# A Helical Minibinder Against a Toprim Domain Protein: Effects of Sequence Edits

The target is a Toprim domain-containing protein from unclassified Theionarchaea; the sequence may cover one domain of it. The Toprim fold is best known from topoisomerases and primases. The binder is a minibinder of 73 residues.

Target sequence: MKENVLTLIESLKKEESAIILVEGQRDVVALRKLGINHDIKKISGKRVFDDLSFLKGKNVIILTDFDRNGRALFKRIRNELEVMGFSPNVYYWQQLKNATKGQIKGIEELSQFSE

Starting binder sequence: DPIERTRRLRQRYAGHRRAALRVIREFLAAYADLEVRLEDAGEEGTERGRRARARLFRRFLRRFARAIREDDQ

In silico complex, binder last:
């Protein structure tokens, strides 16, 4: 598990023009602890999805929790972006969920693999 | 694909932006919820799952058409 997660994190760091959408501030902190320096935006508030111009030309990566609520949020955000004409990158959420397979709840807990 | 059909509806009715977006967002939330329920039940690819998605999409179409009509008044 740990080796697979760290491999995915290193791949994520190397993505070009990436912007990461997360649920909350604790997810931002966890990703920064892992050494991820891409732009990160929180999925709160209607304003984010009323004006999506900041996503144009970006590799948009959605990272929500892996529990039931996080899976529903992931599907909703993915579908909203697709309806608005974007093609979000679903690879990292799917691979991280599979690599951690029920052993962690979500993105905040990934910081345990730092160091 | 209901998501692609919804994208086309949004484009076609861009002049009704406020009403259209509200109904679309409500649908996408309900559709995501349904997809999670079907995943948990092992029904994603079954005929029962396909019927559930179709029912939800038909309900959405009726609400969307109503919202467009009311916005035109």
């Amino acid at each position: 598990m740990k080796e697979n997660v760290l491999t995915l994190i290193e791949s994520l760091k190397k993505e070009e023009s990436a912007i990461i959408l997360v649920e909350g501030q604790r997810d931002v902190v966890a990703l920064r602890k892992l050494g991820i320096n891409h732009d990160i935006k929180k999925i709160s508030g209607k304003r984010v999805f009323d004006d999506l111009s900041f996503l144009k030309g970006k590799n948009v990566i959605i990272l929500t929790d892996f529990d039931r609520n996080g899976r529903a949020l992931f599907k909703r955000i993915r579908n909203e972006l697709e309806v608005m004409g974007f093609s979000p990158n679903v690879y990292y959420w799917q691979q991280l969920k599979n690599a951690t397979k029920g052993q962690i709840k979500g993105i905040e807990e990934l910081s345990q693999f730092s160091e | 694909d209901p998501i692609e059909r919804t994208r086309r509806l949004r484009q076609r009715y861009a002049g009704h932006r406020r009403a259209a977006l509200r109904v679309i967002r409500e649908f996408l939330a309900a559709y995501a919820d349904l997809e999670v329920r079907l995943e948990d039940a092992g029904e994603e690819g079954t005929e029962r799952g396909r019927r559930a998605r179709a029912r939800l999409f038909r309900r959405f179409l009726r609400r969307f058409a109503r919202a467009i009509r009311e916005d035109d008044q």

Structures and binding effects alike are computed: they are reasonable guesses from a structure prediction model, and nothing here is measured.

The target site is mostly helical. One part is rich in positive charge, with Arg68, Arg71, Lys75, Arg76 and Arg78 around the small Ala72. Further along come Asn79, Glu80, Glu82, Val83 and Met84, with Phe49 and Gly85 in loops beside them.

In the starting model, binder helices 1 and 2 make the interface. From helix 1, Ile3 lies against target Asn79, while Thr6, Arg7 and Arg10 contact Val83, and Arg10 also reaches Met84. In helix 2, the Arg25 side chain hydrogen-bonds to the backbone of Phe49, Leu28 touches Asn79, Glu80 and Val83, and Ala32 rests on Lys75 and Arg76. Val36 sits among Arg68, Arg71, Ala72 and Lys75. Three binder acids face the basic patch: Glu35 pairs with Arg78, Glu39 with Arg71 and Lys75, and Asp40 with Arg68 and Arg71.

Each mutant below is compared with the parent, the best design at that point. The starting design is the first parent.

## 1. R12K

This mutant carries one edit, R12K, in binder helix 1. Carrying it, the binder is predicted to be unchanged in binding relative to the parent, which stays in place.

Arg12 has no steady contact with the target, and neither does Lys12. The edit also keeps the positive charge, so the computed result probably reflects a conservative swap away from the interface.

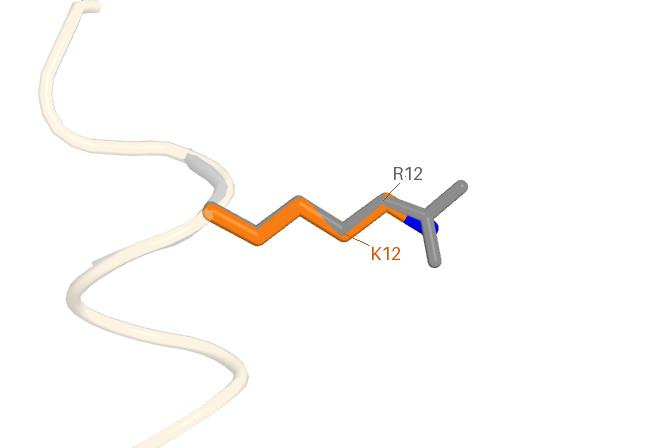
R12K in close-up, with the old side chain in gray and the new one in orange; target residues are blue in these views, but none is close enough to be drawn here. Dashes in these pictures mark polar contacts in a single prediction; a bond that most other predictions lack is treated as absent in the text.

## 2. R7H, R17I, I24T and L28F

This mutant combines four edits: R7H in helix 1, R17I in the loop that follows, and I24T and L28F in helix 2. Modelled in complex with the target, it is seemingly a much weaker binder, and the parent is kept.

Arg7 touches target Val83 in the parent; His7 has no steady contact. Ile24 only grazes Val83, and Thr24 loses even that. Residue 17 is away from the target in both versions. Phe28 keeps Leu28's contacts with Asn79, Glu80 and Val83 and adds Arg76. Elsewhere, Ile3 loses Asn79, and Thr6 and Arg10 lose Val83.

The predicted loss may come from helix 1 giving up its contacts, but four edits arrive together and the blame can't be divided among them.

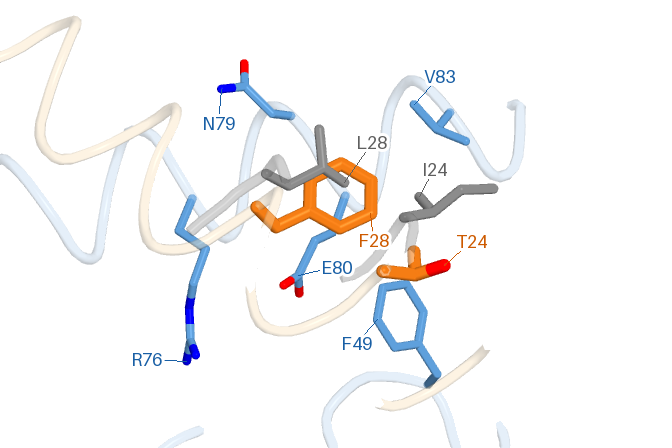
L28F and I24T in close-up, with target residues Phe49, Arg76, Asn79, Glu80 and Val83.

## 3. E39Y

The single edit is E39Y, in binder helix 2. In the model, it renders the binder far less sticky toward the target, and the parent remains.

Glu39 forms salt bridges with target Arg71 and Lys75. Tyr39 has no reliably predicted placement, so its new contacts can't be read. A likely reason for the loss is charge: tyrosine is normally neutral and can't replace the carboxylate that faces two basic residues.

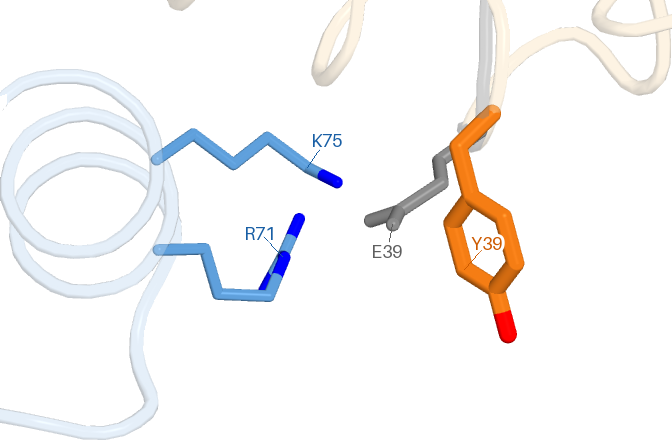
E39Y in close-up, with target residues Arg71 and Lys75.

## 4. E4A

The edit is E4A, in binder helix 1. Summary for E4A: a neutral change, as predicted, and the parent carries on.

Neither Glu4 nor Ala4 has a steady contact with the target. Removing this negative charge seems to matter little, probably because the side chain isn't part of the interface.

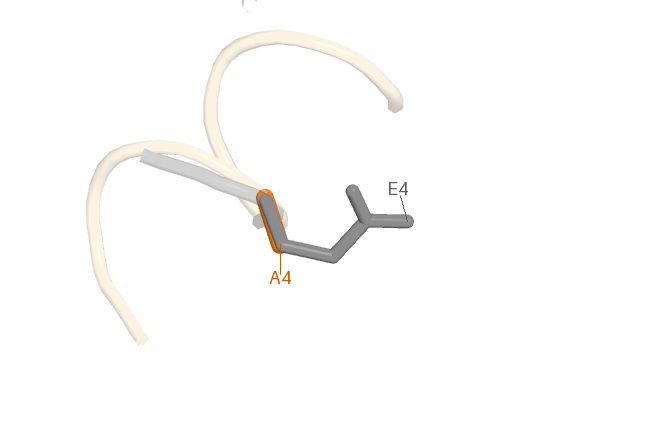
E4A in close-up, with no target residue close enough to be drawn.

## 5. G15P

The edit is G15P, in the loop between binder helices 1 and 2. Carrying it, the binder is predicted to be improved in binding relative to the parent. G15P is carried forward, and this mutant becomes the new parent.

Neither Gly15 nor Pro15 steadily touches the target, so the contacts don't explain the gain. Proline is far less flexible than glycine, and a steadier loop could help hold the two helices in place, but that is only a possibility.

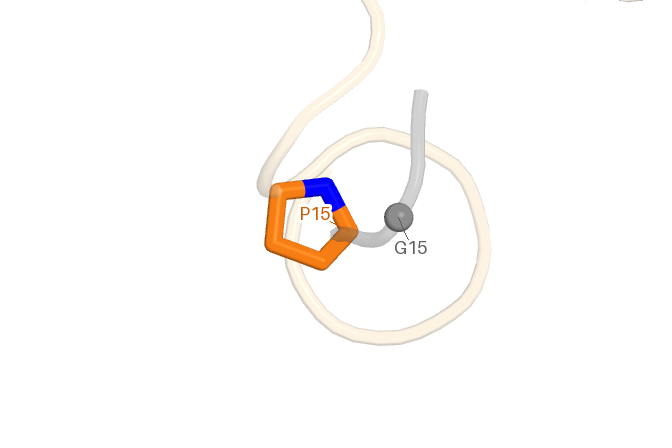
G15P in close-up, with the old binder laid onto the new pose and no target residue close enough to be drawn.

## 6. T6V

The edit is T6V, in binder helix 1. Modelled in complex with the target, the mutant is seemingly no different as a binder, and the parent with Pro15 stays.

Thr6 lies against target Val83, and Val6 does the same. The two side chains are close in size, which probably explains why the contact survives. Exchanging a hydroxyl for a methyl brings no predicted benefit, even beside a greasy valine.

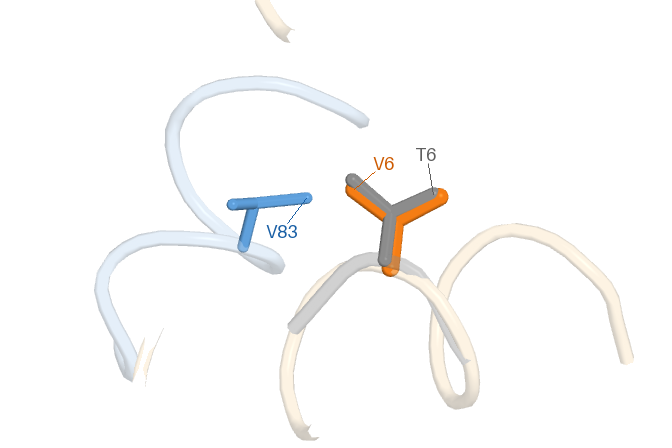
T6V in close-up, with target residue Val83.

## 7. L28H

The edit is L28H, in binder helix 2. In the model, it renders the binder far less sticky toward the target, and the parent is retained.

Leu28 touches target Asn79, Glu80 and Val83. His28 keeps Glu80 and Val83 but loses Asn79. In helix 1, Thr6 and Arg10 both lose Val83, while Arg37 gains a contact with Arg68, a residue of like charge. The likely problem is polarity: histidine is a poor stand-in for a greasy leucine next to Val83.

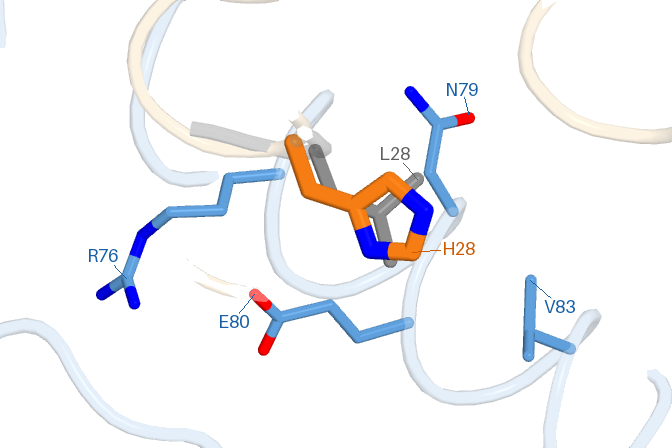
L28H in close-up, with target residues Arg76, Asn79, Glu80 and Val83.

## 8. A32E

The edit is A32E, in binder helix 2. Summary for A32E: a large setback, as predicted, and the parent is unchanged.

Ala32 rests on target Lys75 and Arg76. Glu32 touches Ala72 and Arg76 instead. Arg7 gains a contact with Glu82, but Leu28 loses Asn79 and Val36 loses Arg71.

Charge alone would suggest a gain here, since an acid is placed among basic residues. Size is the more likely explanation: the longer side chain may need room that alanine leaves free, at the expense of neighboring contacts.

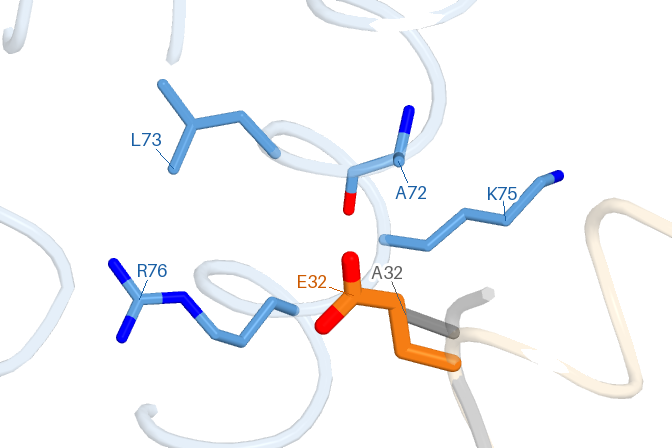
A32E in close-up, with target residues Ala72, Leu73, Lys75 and Arg76.

## 9. I3V, R25I, L28M and A29V

This mutant combines I3V in helix 1 with R25I, L28M and A29V in helix 2. Carrying all four, the binder is predicted to be impaired in binding relative to the parent, which stays.

The contacts hardly move. Val3 still meets target Asn79, Ile25 still meets Phe49, Met28 keeps Asn79, Glu80 and Val83, and Val29 stays on Arg76. Glu35 even gains a hydrogen bond to Asn79. The contact pattern therefore doesn't explain the loss, and no single edit can be held responsible.

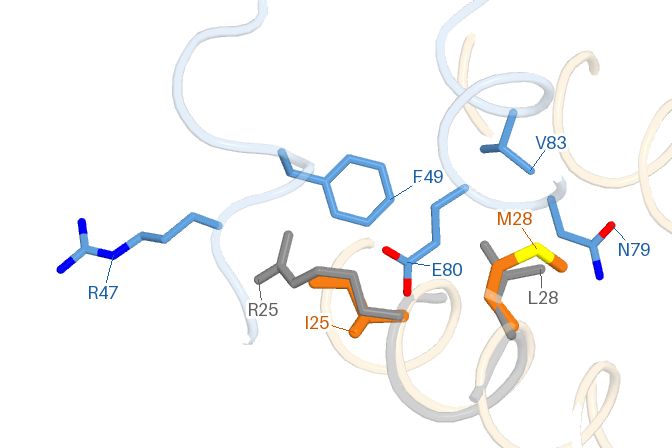
L28M and R25I in close-up, with target residues Arg47, Phe49, Asn79, Glu80 and Val83.

## 10. D1S

The edit is D1S, at the start of the binder chain. Modelled in complex with the target, the mutant is seemingly no different as a binder, and the parent holds.

Asp1 has no steady contact with the target, and Ser1 has none either. Losing the negative charge here probably goes unnoticed because the residue lies outside the interface.

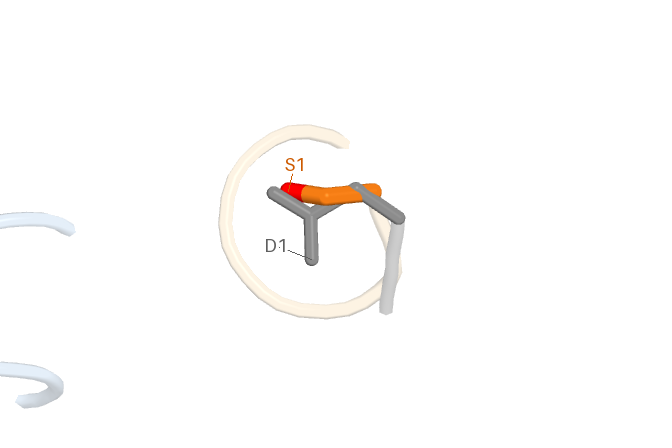
D1S in close-up, with no target residue close enough to be drawn.

## 11. R37E

The edit is R37E, in binder helix 2. In the model, it renders the binder no more or less sticky toward the target, and the parent is kept.

Arg37 makes only slight contact with target Arg68, and Glu37 does no better. Ile24 gains a contact with Phe49. Reversing the charge could have been expected to help beside an arginine, but the contact is probably too slight for it to count.

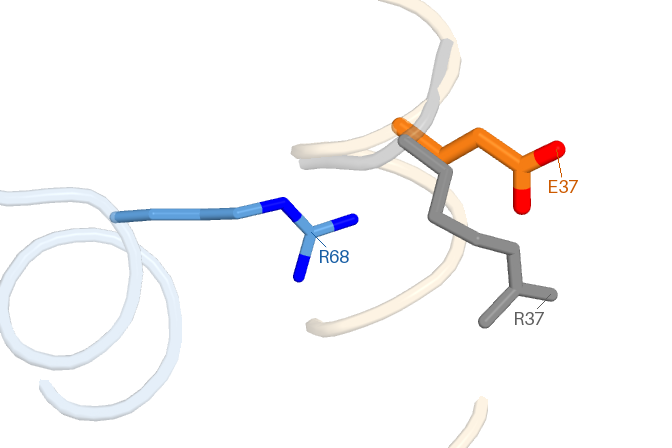
R37E in close-up, with target residue Arg68.

## 12. I3F

The edit is I3F, in binder helix 1. Summary for I3F: a setback, as predicted, and the parent remains.

Ile3 lies against target Asn79, and so does Phe3. The change appears nearby, where Arg10 loses its contact with Val83. Phenylalanine is larger than isoleucine, and its bulk may disturb how this end of helix 1 settles.

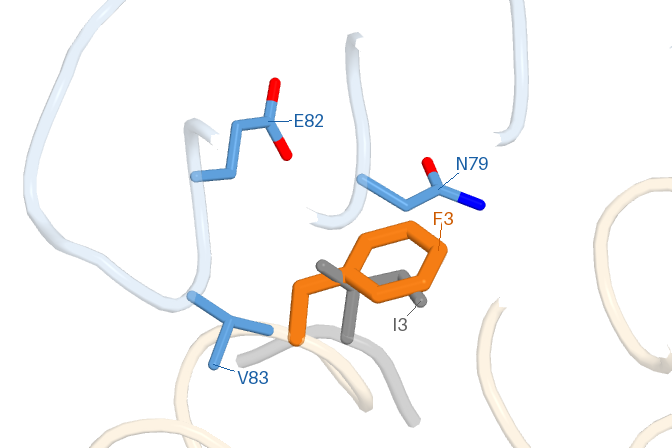
I3F in close-up, with target residues Asn79, Glu82 and Val83.

## 13. L28V

The edit is L28V, in binder helix 2. Carrying it, the binder is predicted to be unchanged in binding relative to the parent, which stays.

Val28 keeps Leu28's contacts with target Asn79 and Glu80 but gives up Val83. Glu35 gains a hydrogen bond to Asn79, which may offset part of that loss. Valine is smaller than leucine but still greasy, and this seems to be enough here, in contrast to histidine at the same position.

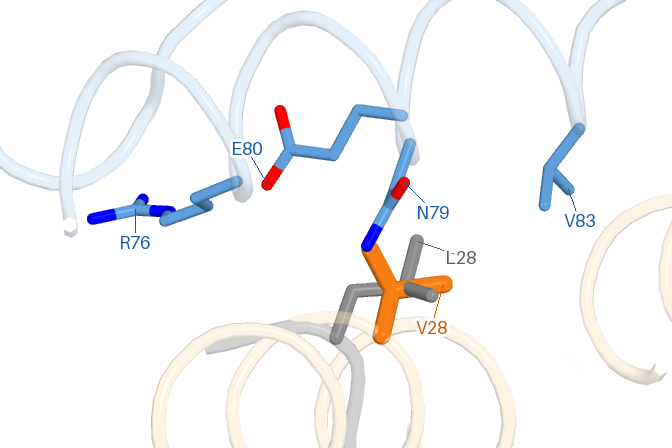
L28V in close-up, with target residues Arg76, Asn79, Glu80 and Val83.

## 14. P2H, D33E, E35D and R63E

This mutant combines P2H in helix 1, D33E and E35D in helix 2, and R63E in helix 3. Modelled in complex with the target, it is seemingly a stronger binder. All four edits are carried forward, and the mutant becomes the new parent.

Asp33 only grazes target Ala72, whereas the longer Glu33 forms a salt bridge with Arg68. Asp35 keeps Glu35's contact with Lys75. Residues 2 and 63 have no steady target contact before or after.

The new salt bridge is the clearest change at the interface and a plausible contributor, since it pairs opposite charges. Even so, the four edits are not separated, so the gain belongs to the set.

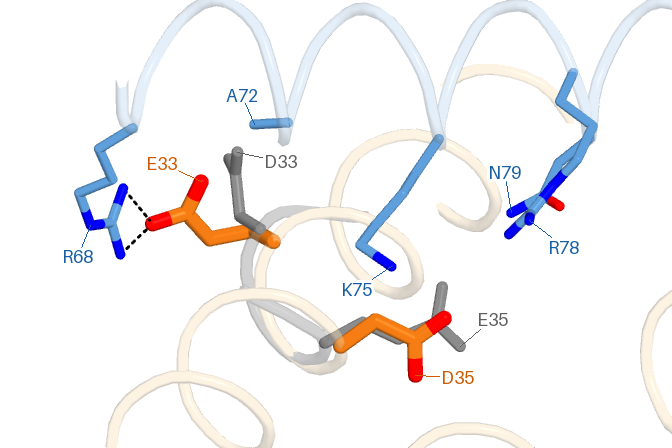
E35D and D33E in close-up, with target residues Arg68, Ala72, Lys75, Arg78 and Asn79.

## 15. R10Q

The edit is R10Q, in binder helix 1. In the model, it renders the binder no more or less sticky toward the target, and the parent stays.

Arg10 touches target Val83 and Met84, and Gln10 touches both as well. Elsewhere, Arg37 comes close to Arg68, which carries the same charge. Because Val83 and Met84 are uncharged, the positive charge at position 10 is probably not essential to the contact.

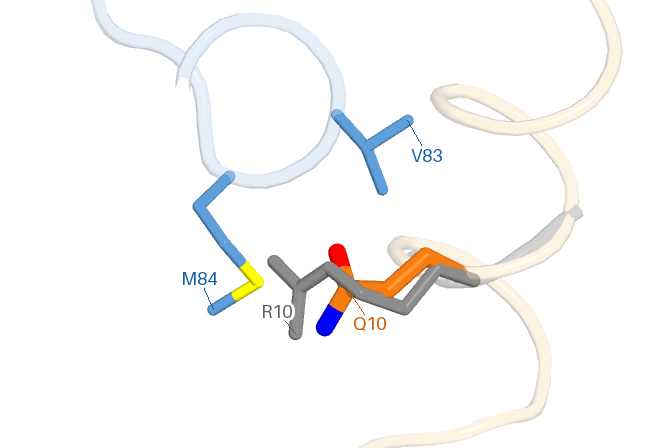
R10Q in close-up, with target residues Val83 and Met84.

## 16. I3T

The edit is I3T, in binder helix 1. Summary for I3T: a large setback, as predicted, and the parent is kept.

Ile3 lies firmly against target Asn79. Thr3 makes only faint contact with Asn79, Glu82 and Val83. Threonine is smaller and more polar than isoleucine, so it probably offers too little greasy surface to hold this end of helix 1 in place.

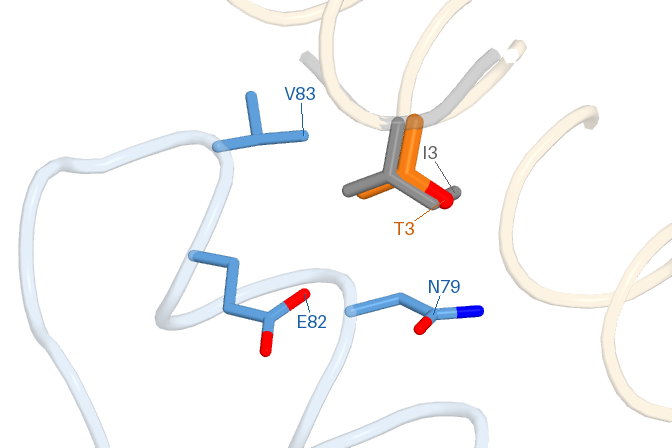
I3T in close-up, with target residues Asn79, Glu82 and Val83.

## 17. I3M, A29E, V36Q and E39F

This mutant combines I3M in helix 1 with A29E, V36Q and E39F in helix 2. Carrying all four, the binder is predicted to be strongly impaired in binding relative to the parent, which stays.

In the parent, Ile3 meets target Asn79, Ala29 meets Arg76, Val36 sits among Arg68, Arg71, Ala72 and Lys75, and Glu39 pairs with Arg71. None of the four replacements has a trustworthy predicted position, so their contacts can't be described. Losing the acid at position 39 may contribute, as it leaves Arg71 without that partner, but the edits can't be told apart.

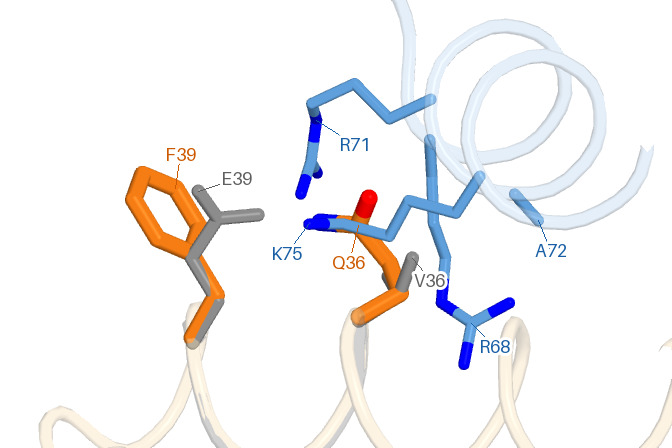
V36Q and E39F in close-up, with the variant laid onto the earlier design's pose and target residues Arg68, Arg71, Ala72 and Lys75.

## The final design

The best design overall is the mutant from section 14. It differs from the starting binder by P2H, G15P, D33E, E35D and R63E, and is predicted to bind far better than that starting point. Its modelled interface is confident, though whether it binds in reality is unknown.

Final binder sequence: DHIERTRRLRQRYAPHRRAALRVIREFLAAYAELDVRLEDAGEEGTERGRRARARLFRRFLREFARAIREDDQ

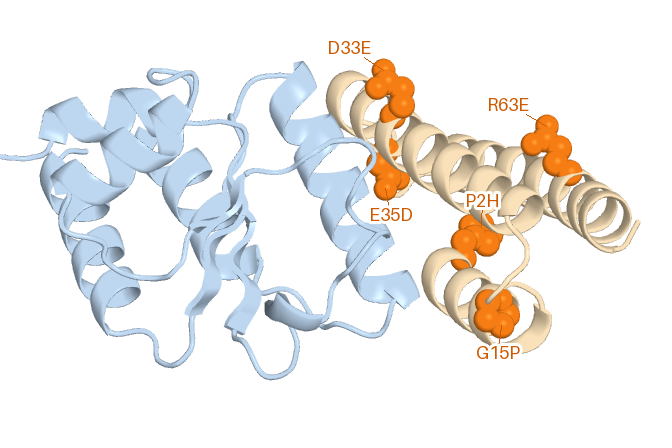
The whole final complex, with the target in pale blue, the binder in pale orange, and the side chains that differ from the start as orange spheres.

## What this target wants from a binder

The predictions favor a two-helix surface that is greasy at one end and acidic at the other. Near target Asn79 and Val83, position 3 favors isoleucine: phenylalanine and threonine each lower the predicted binding, and valine and methionine appear only in weaker combinations. Position 28 favors an aliphatic side chain. Leucine and valine come out level, histidine does badly, and phenylalanine and methionine are untested alone. Positions 6 and 10 are more forgiving, since valine and glutamine keep the contacts there.

Against the basic patch, the predictions favor keeping an acid at position 39, facing Arg71. Tyrosine fails there alone, and phenylalanine fails in company. Glutamate at position 33 can reach Arg68, although its benefit is not isolated. Position 32 favors a small alanine, and a bulky side chain is best avoided there even when its charge looks suitable. Val36 is worth keeping for its broad contacts, though its only replacement was tried alongside other edits.

Away from the interface, changes at positions 1, 4 and 12 make no predicted difference. Proline at position 15 is the exception: it helps without touching the target, a reminder that contacts don't account for everything.